Researcher: How does a nanobody grip a surface where acidic side chains and histidines surround a patch of small and hydrophobic residues? The target is a bacterial HicB-like antitoxin domain-containing protein.

Target sequence: MLYPAYVHIGDDQHAHGVTIPDFPGCFSAADEWEDLPHMIQEAAEVYFEGEDMPVPAPTPLEQLAANPEYQGGVWLLVDIDLSKLKVKAKRVNITMSENLLHEIDRYAEQYHMTRSGLLAQAADQYIHRKQSA

Starting nanobody: QVQLQESGGGLVQPGGSLRLSCSASGSISSLDILGWYRQALGKQRELVANILSSGKTYYIDSVKGRFTISRDNAKNMVYLQMNSLKPEDTAVYFCNALRLTDGSTPRWDKYWGQGTQVTVSS

Computed backbone of the complex, before any changes:
Amino acid sequence: MLYPAYVHIGDDQHAHGVTIPDFPGCFSAADEWEDLPHMIQEAAEVYFEGEDMPVPAPTPLEQLAANPEYQGGVWLLVDIDLSKLKVKAKRVNITMSENLLHEIDRYAEQYHMTRSGLLAQAADQYIHRKQSA
Amino acid sequence: QVQLQESGGGLVQPGGSLRLSCSASGSISSLDILGWYRQALGKQRELVANILSSGKTYYIDSVKGRFTISRDNAKNMVYLQMNSLKPEDTAVYFCNALRLTDGSTPRWDKYWGQGTQVTVSS
């Protein structure tokens, strides 16, 4: 999802500094421009880690750009992967047939996955599958 | 204010291991982002790994599972453990640190070490 990011461009002594207005107190930086996307993503992941609060929706850029408190920097739109925010593993017990579990474990071993990782990925794909009509 | 000095580079055979160290002249607990970059001959300098003050780490795809970044705040050290080294890992490796300064406009100070050569060849 695209979020406005406010960037103070670096120089010989300073890195590029990034603020995400929709995530108050979420700061990030990088010395190189190509590093900013992953630095911003990791900062957002830390910001929301273990938090109960909902992820705020992006504020329209034209609204933020009208705020006179933002000076000396430039605006960018940054793609943040919201599915990686608030990741919290929860232990659960499930029951399934021995034959299915054996197939799951064989597949996981073949593709270097954990049992829980395979199950989570399969469930996610099924839930978000595109339905053809 | 902060000075960074790398050590631990050298010549190693493919499949070997090296541990790079970066010492800081000040407390690294005040540094918000610590990292390792590398520059191969004739190439642009590239990020290898970062570690945030939270302990969260990032690695470029070509080193995932082989390299581990860590920090020891008590010793003011940043490390890069490099396992299963390949000829493609041959480069000068630089320690990098970023610090958010206070002020009316938040700025990020950057600090670089001098670099240490890593050469992977048979």

Modeller: It has to satisfy both kinds of chemistry. Every structure here is computed and every verdict on binding is predicted from it, with nothing measured. Numbering is sequential along each chain, without an antibody scheme. Each step is compared with the parent sequence, the best design so far.

Researcher: What does W108F in the binder's CDR3 do?

Modeller: It is predicted to boost binding and is kept. Phenylalanine retains the backbone hydrogen bond to target A15 and the packing against G17, F27, S28 and A29, giving up only packing on A15. Binder P106 now reaches target G17 and V18, and binder L52 meets target E42. The smaller ring may let the loop settle closer.

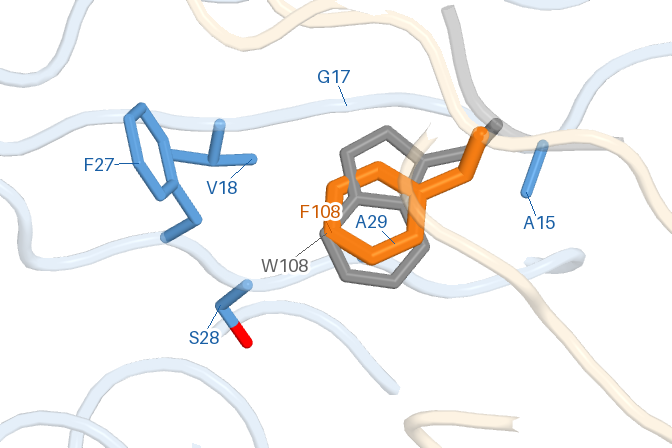
W108F beside target A15, G17 and F27, with the old side chain gray, the new one orange and the target blue. These views use one predicted model apiece and draw its polar contacts as dashes; the text counts only contacts that most of the models share.

Researcher: And L98Q with G103T, both in CDR3?

Modeller: The pair outperforms in silico and joins the parent sequence. Glutamine keeps leucine's contact with target A15 but loses A29 and A30, while threonine rests against target F27, which glycine only grazed. Binder W112 loses its hydrogen bond to target D31. Covering F27 may help, but neither swap can be credited alone.

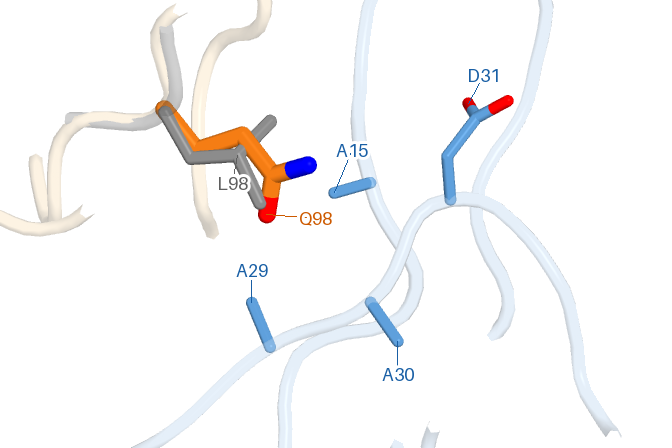
L98Q beside target A15, A29, A30 and D31.

Researcher: What about Y58N in CDR2 with L100D in CDR3?

Modeller: That variant is far less likely to bind, by the model. In the parent sequence, Y58 lies against target H38 and L100 against target F27. The variant has no reliable placement, so its contacts are unknown. A charge beside F27 is plausibly costly, though the swaps cannot be separated.

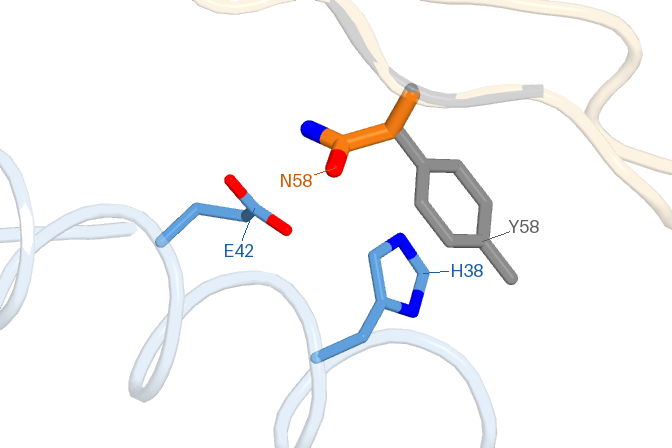
Y58N overlaid on the parent pose, near target H38 and E42.

Researcher: How does R107S in CDR3 fare?

Modeller: It is predicted to impair binding severely. Arginine lies along target H14, and with serine no dependable complex emerges. Serine may be too short to supply that contact.

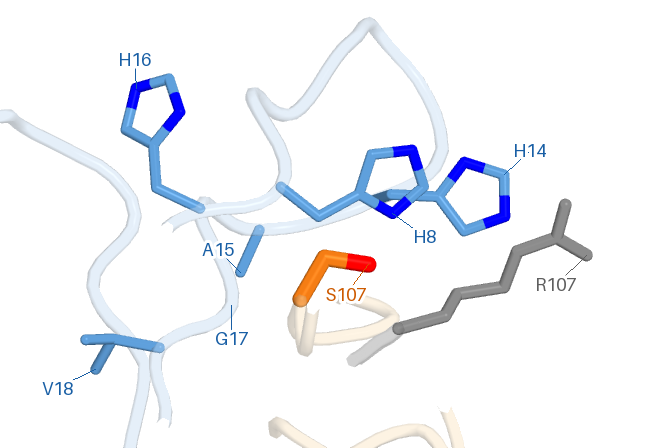
R107S overlaid on the parent pose, near target H8 and H14.

Researcher: And K56R in CDR2?

Modeller: Predicted binding is essentially unchanged, so lysine stays. Lysine contacts E42, E45 and V46 on the target helix, forming a salt bridge with E45. Arginine bridges both glutamates, yet the extra charge pairing brings no evident benefit.

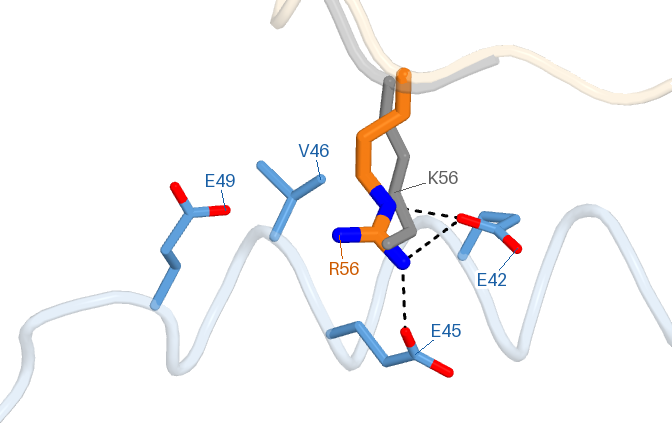
K56R beside target E42, E45 and V46.

Researcher: What happens with R107Y?

Modeller: It underperforms badly in silico. Arginine's contact with target H14 gives way to an uncertain pose. Since serine also fares poorly, bulk alone seems insufficient, and arginine's charge or flexible reach may matter.

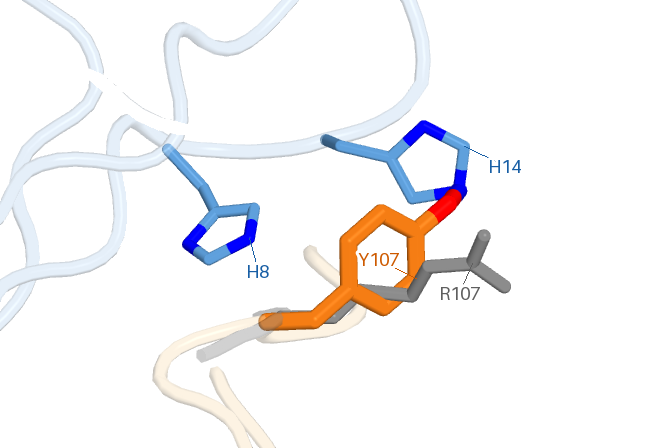
R107Y beside target H8 and H14.

Researcher: What does I33A in CDR1 do?

Modeller: The variant is predicted to bind much more weakly. Isoleucine packs against target A29 and M39, whereas alanine only brushes M39. Binder N50 also loses M39, and binder K110 loses its salt bridge to target D31. New hydrogen bonds, from binder Y37 and N96 to target D35 and D31 respectively, apparently cannot replace what is lost.

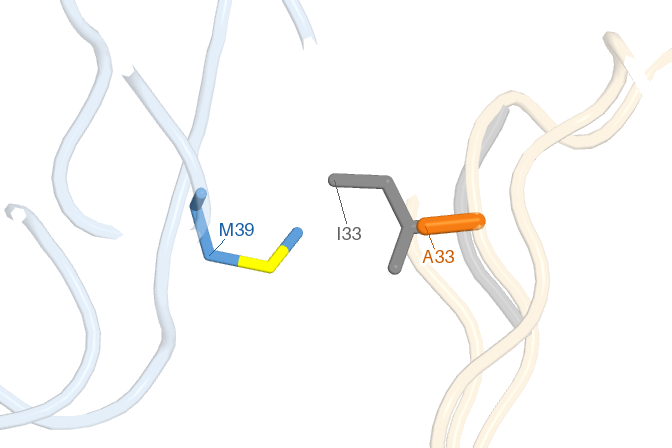
I33A beside target M39, with the old binder overlaid on the new pose.

Researcher: And L100F?

Modeller: It is predicted to diminish binding sharply. Leucine sits against target F27, but the phenylalanine variant cannot be placed with confidence. Although aromatic rings can stack, this spot may lack room for another.

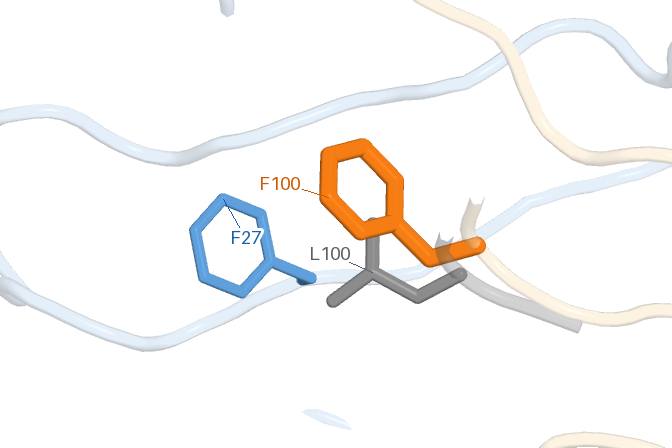
L100F overlaid on the parent pose, near target F27.

Researcher: How about I33V?

Modeller: It underperforms by a wide margin in silico. Valine keeps target M39 but loses A29. As with alanine, the same new hydrogen bonds appear and binder K110's salt bridge goes. Both results suggest that isoleucine's full length helps seat the interface.

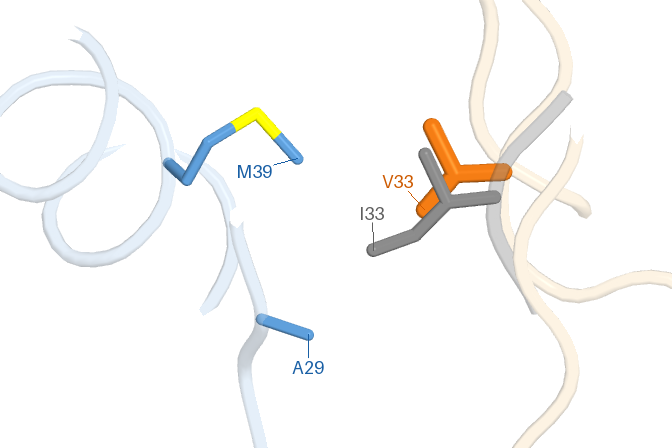
I33V beside target A29 and M39.

Researcher: What comes of P106Y in CDR3?

Modeller: Binding becomes much less likely, by the model. Proline nestles against target G17, V18, T19 and F27, while tyrosine yields no trustworthy pose. Proline's compact ring probably both fits these strands and holds the loop's shape.

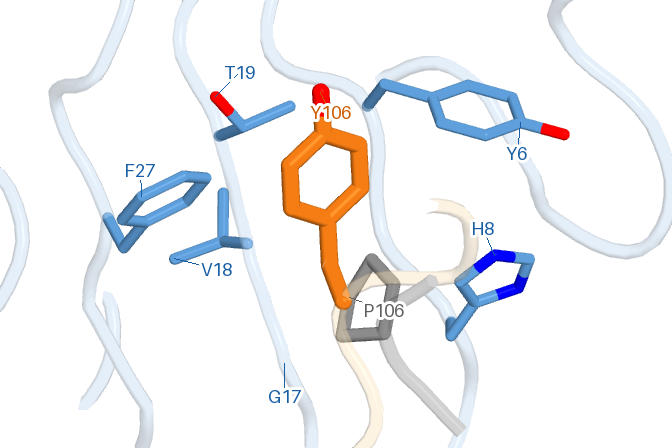
P106Y beside target G17, V18, T19 and F27.

Researcher: And K56S?

Modeller: This variant is predicted to bind more tightly and becomes the parent sequence. Serine gives up the salt bridge to target E45 and the contact with V46, but hydrogen-bonds to target E42, as binder N50 now does too. Given arginine's neutral result, close hydrogen bonding around E42 seems more useful here than positive charge on a long side chain.

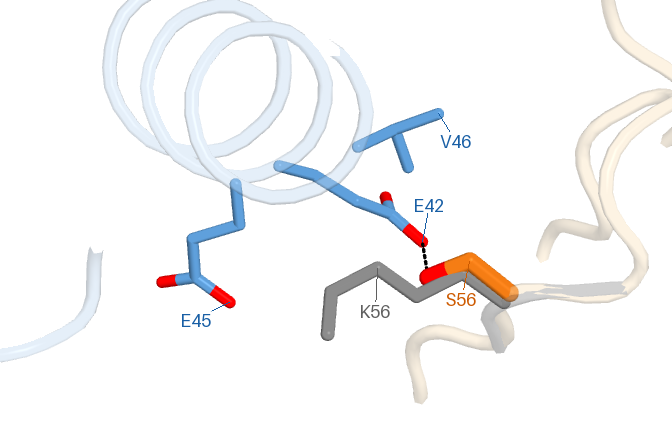
K56S beside target E42, E45 and V46.

Researcher: What does Y58H do?

Modeller: It is predicted to impair binding, so tyrosine stays. Histidine still lies against target H38 and even adds a hydrogen bond to it. The contacts do not explain the decline.

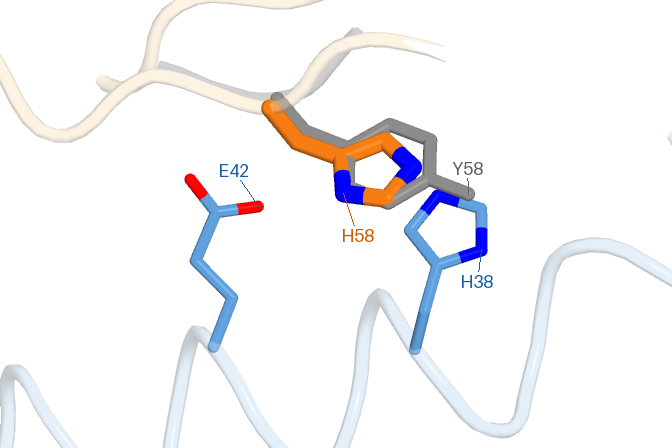
Y58H beside target H38 and E42.

Researcher: How does K110H in CDR3 fare?

Modeller: It underperforms heavily in silico. Lysine runs along target D12, Q13 and H14, hydrogen-bonds to the D11 backbone and forms a salt bridge with D31, while its own backbone pairs with Q13. Histidine leaves the pose unresolved. Shorter and mostly neutral, it probably cannot serve these acidic loops.

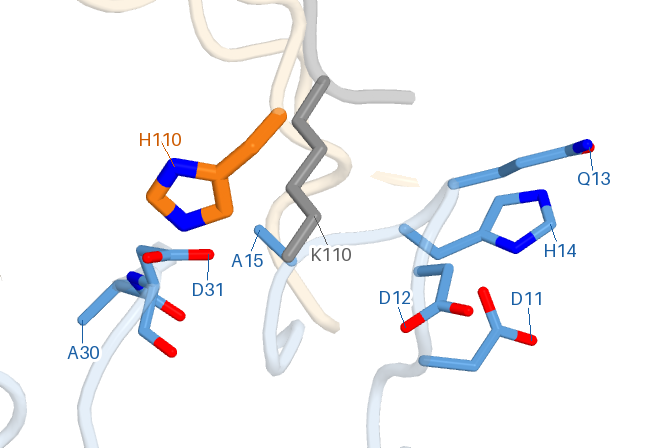
K110H overlaid on the parent pose, near target D11, Q13 and D31.

Researcher: And F108N together with K110D?

Modeller: The pair is predicted to diminish binding greatly. No credible complex remains to inspect. Asparagine removes the ring that covers target G17 and F27, and aspartate puts negative charge where lysine pairs with target D31. Either could be responsible.

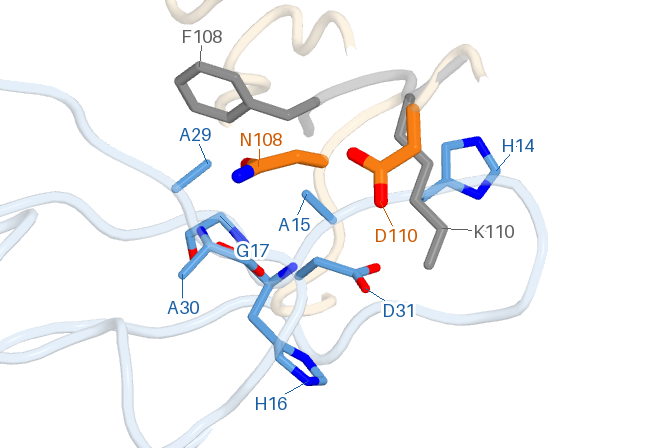
F108N and K110D overlaid on the parent pose, near target A15, G17, A29 and D31.

Researcher: What about S54V in CDR2?

Modeller: It performs about equally in silico, and serine is retained. Both residues touch target V46, so extra hydrophobic surface seems to add little here.

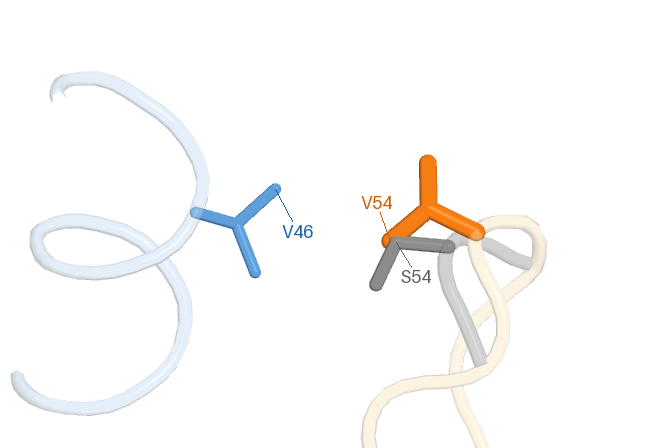
S54V beside target V46.

Researcher: What happens in a step combining L100W and R107S?

Modeller: That design is predicted to bind far more weakly. In the parent sequence, L100 meets target F27, while R107 touches target H14 and now hydrogen-bonds to H8. The variant's placement is uncertain. R107S alone is already damaging in an earlier parent, so tryptophan's share is unknown.

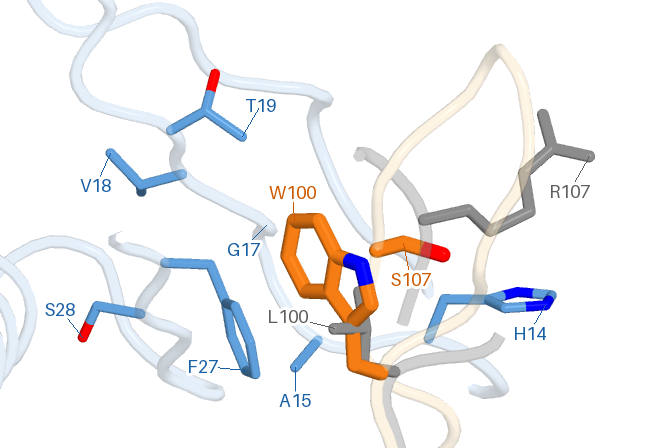
R107S and L100W beside target H14, G17 and F27.

Researcher: And P106I with K110Q?

Modeller: Together they make binding far less likely, by the model. Proline's fit against the target strands and lysine's salt bridge to target D31 are both at stake, and no convincing pose appears. Lost loop rigidity, lost charge or both could explain it.

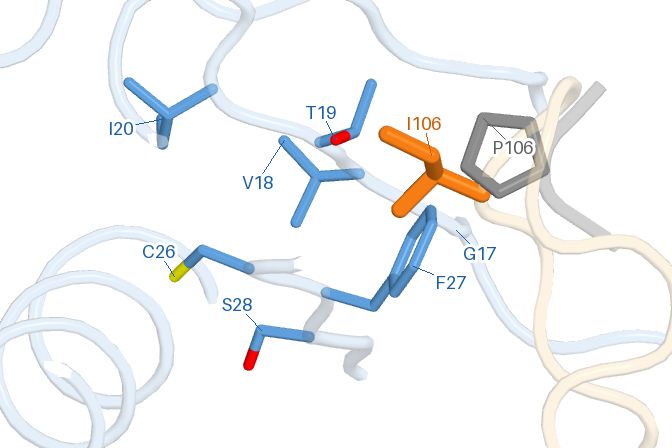
P106I overlaid on the parent pose, near target G17, V18, T19 and F27.

Researcher: What does F108M do?

Modeller: It is predicted to impair binding strongly. Phenylalanine covers target G17, F27, S28 and A29, whereas methionine gives no reliable arrangement. With tryptophan workable and phenylalanine better, this patch seems to prefer a flat ring to a flexible hydrophobic chain.

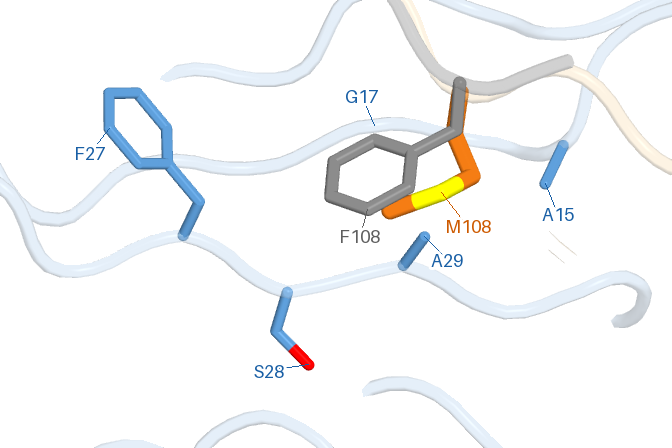
F108M overlaid on the parent pose, near target G17, F27, S28 and A29.

Researcher: Which design comes out best overall?

Modeller: The one carrying W108F, L98Q, G103T and K56S, which far outperforms the starting nanobody in silico.

Its sequence: QVQLQESGGGLVQPGGSLRLSCSASGSISSLDILGWYRQALGKQRELVANILSSGSTYYIDSVKGRFTISRDNAKNMVYLQMNSLKPEDTAVYFCNAQRLTDTSTPRFDKYWGQGTQVTVSS

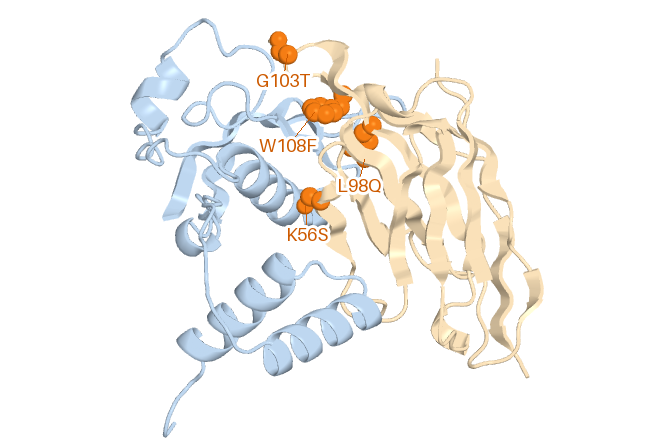
The whole final complex, with the target pale blue, the binder pale orange and side chains that differ from the start as orange spheres.

Researcher: So what does this target want from a binder?

Modeller: The predictions favor a CDR3 fitted closely around target F27 and the neighbouring strands, with phenylalanine at binder position 108, proline at 106 and leucine at 100. Q98 and T103 are supported only as a pair. Binder R107 suits target H8 and H14, and binder K110 suits the acidic loops around target D11 and D31.

Along the helix, they favor binder I33 against target M39 and nearby A29, binder Y58 against target H38, and a small hydrogen-bonding serine at 56 facing target E42. Position 54 accepts serine or valine. They argue against shortening I33, putting aromatic rings at 100 or 106, removing the ring at 108, or replacing the long basic side chains at 107 and 110.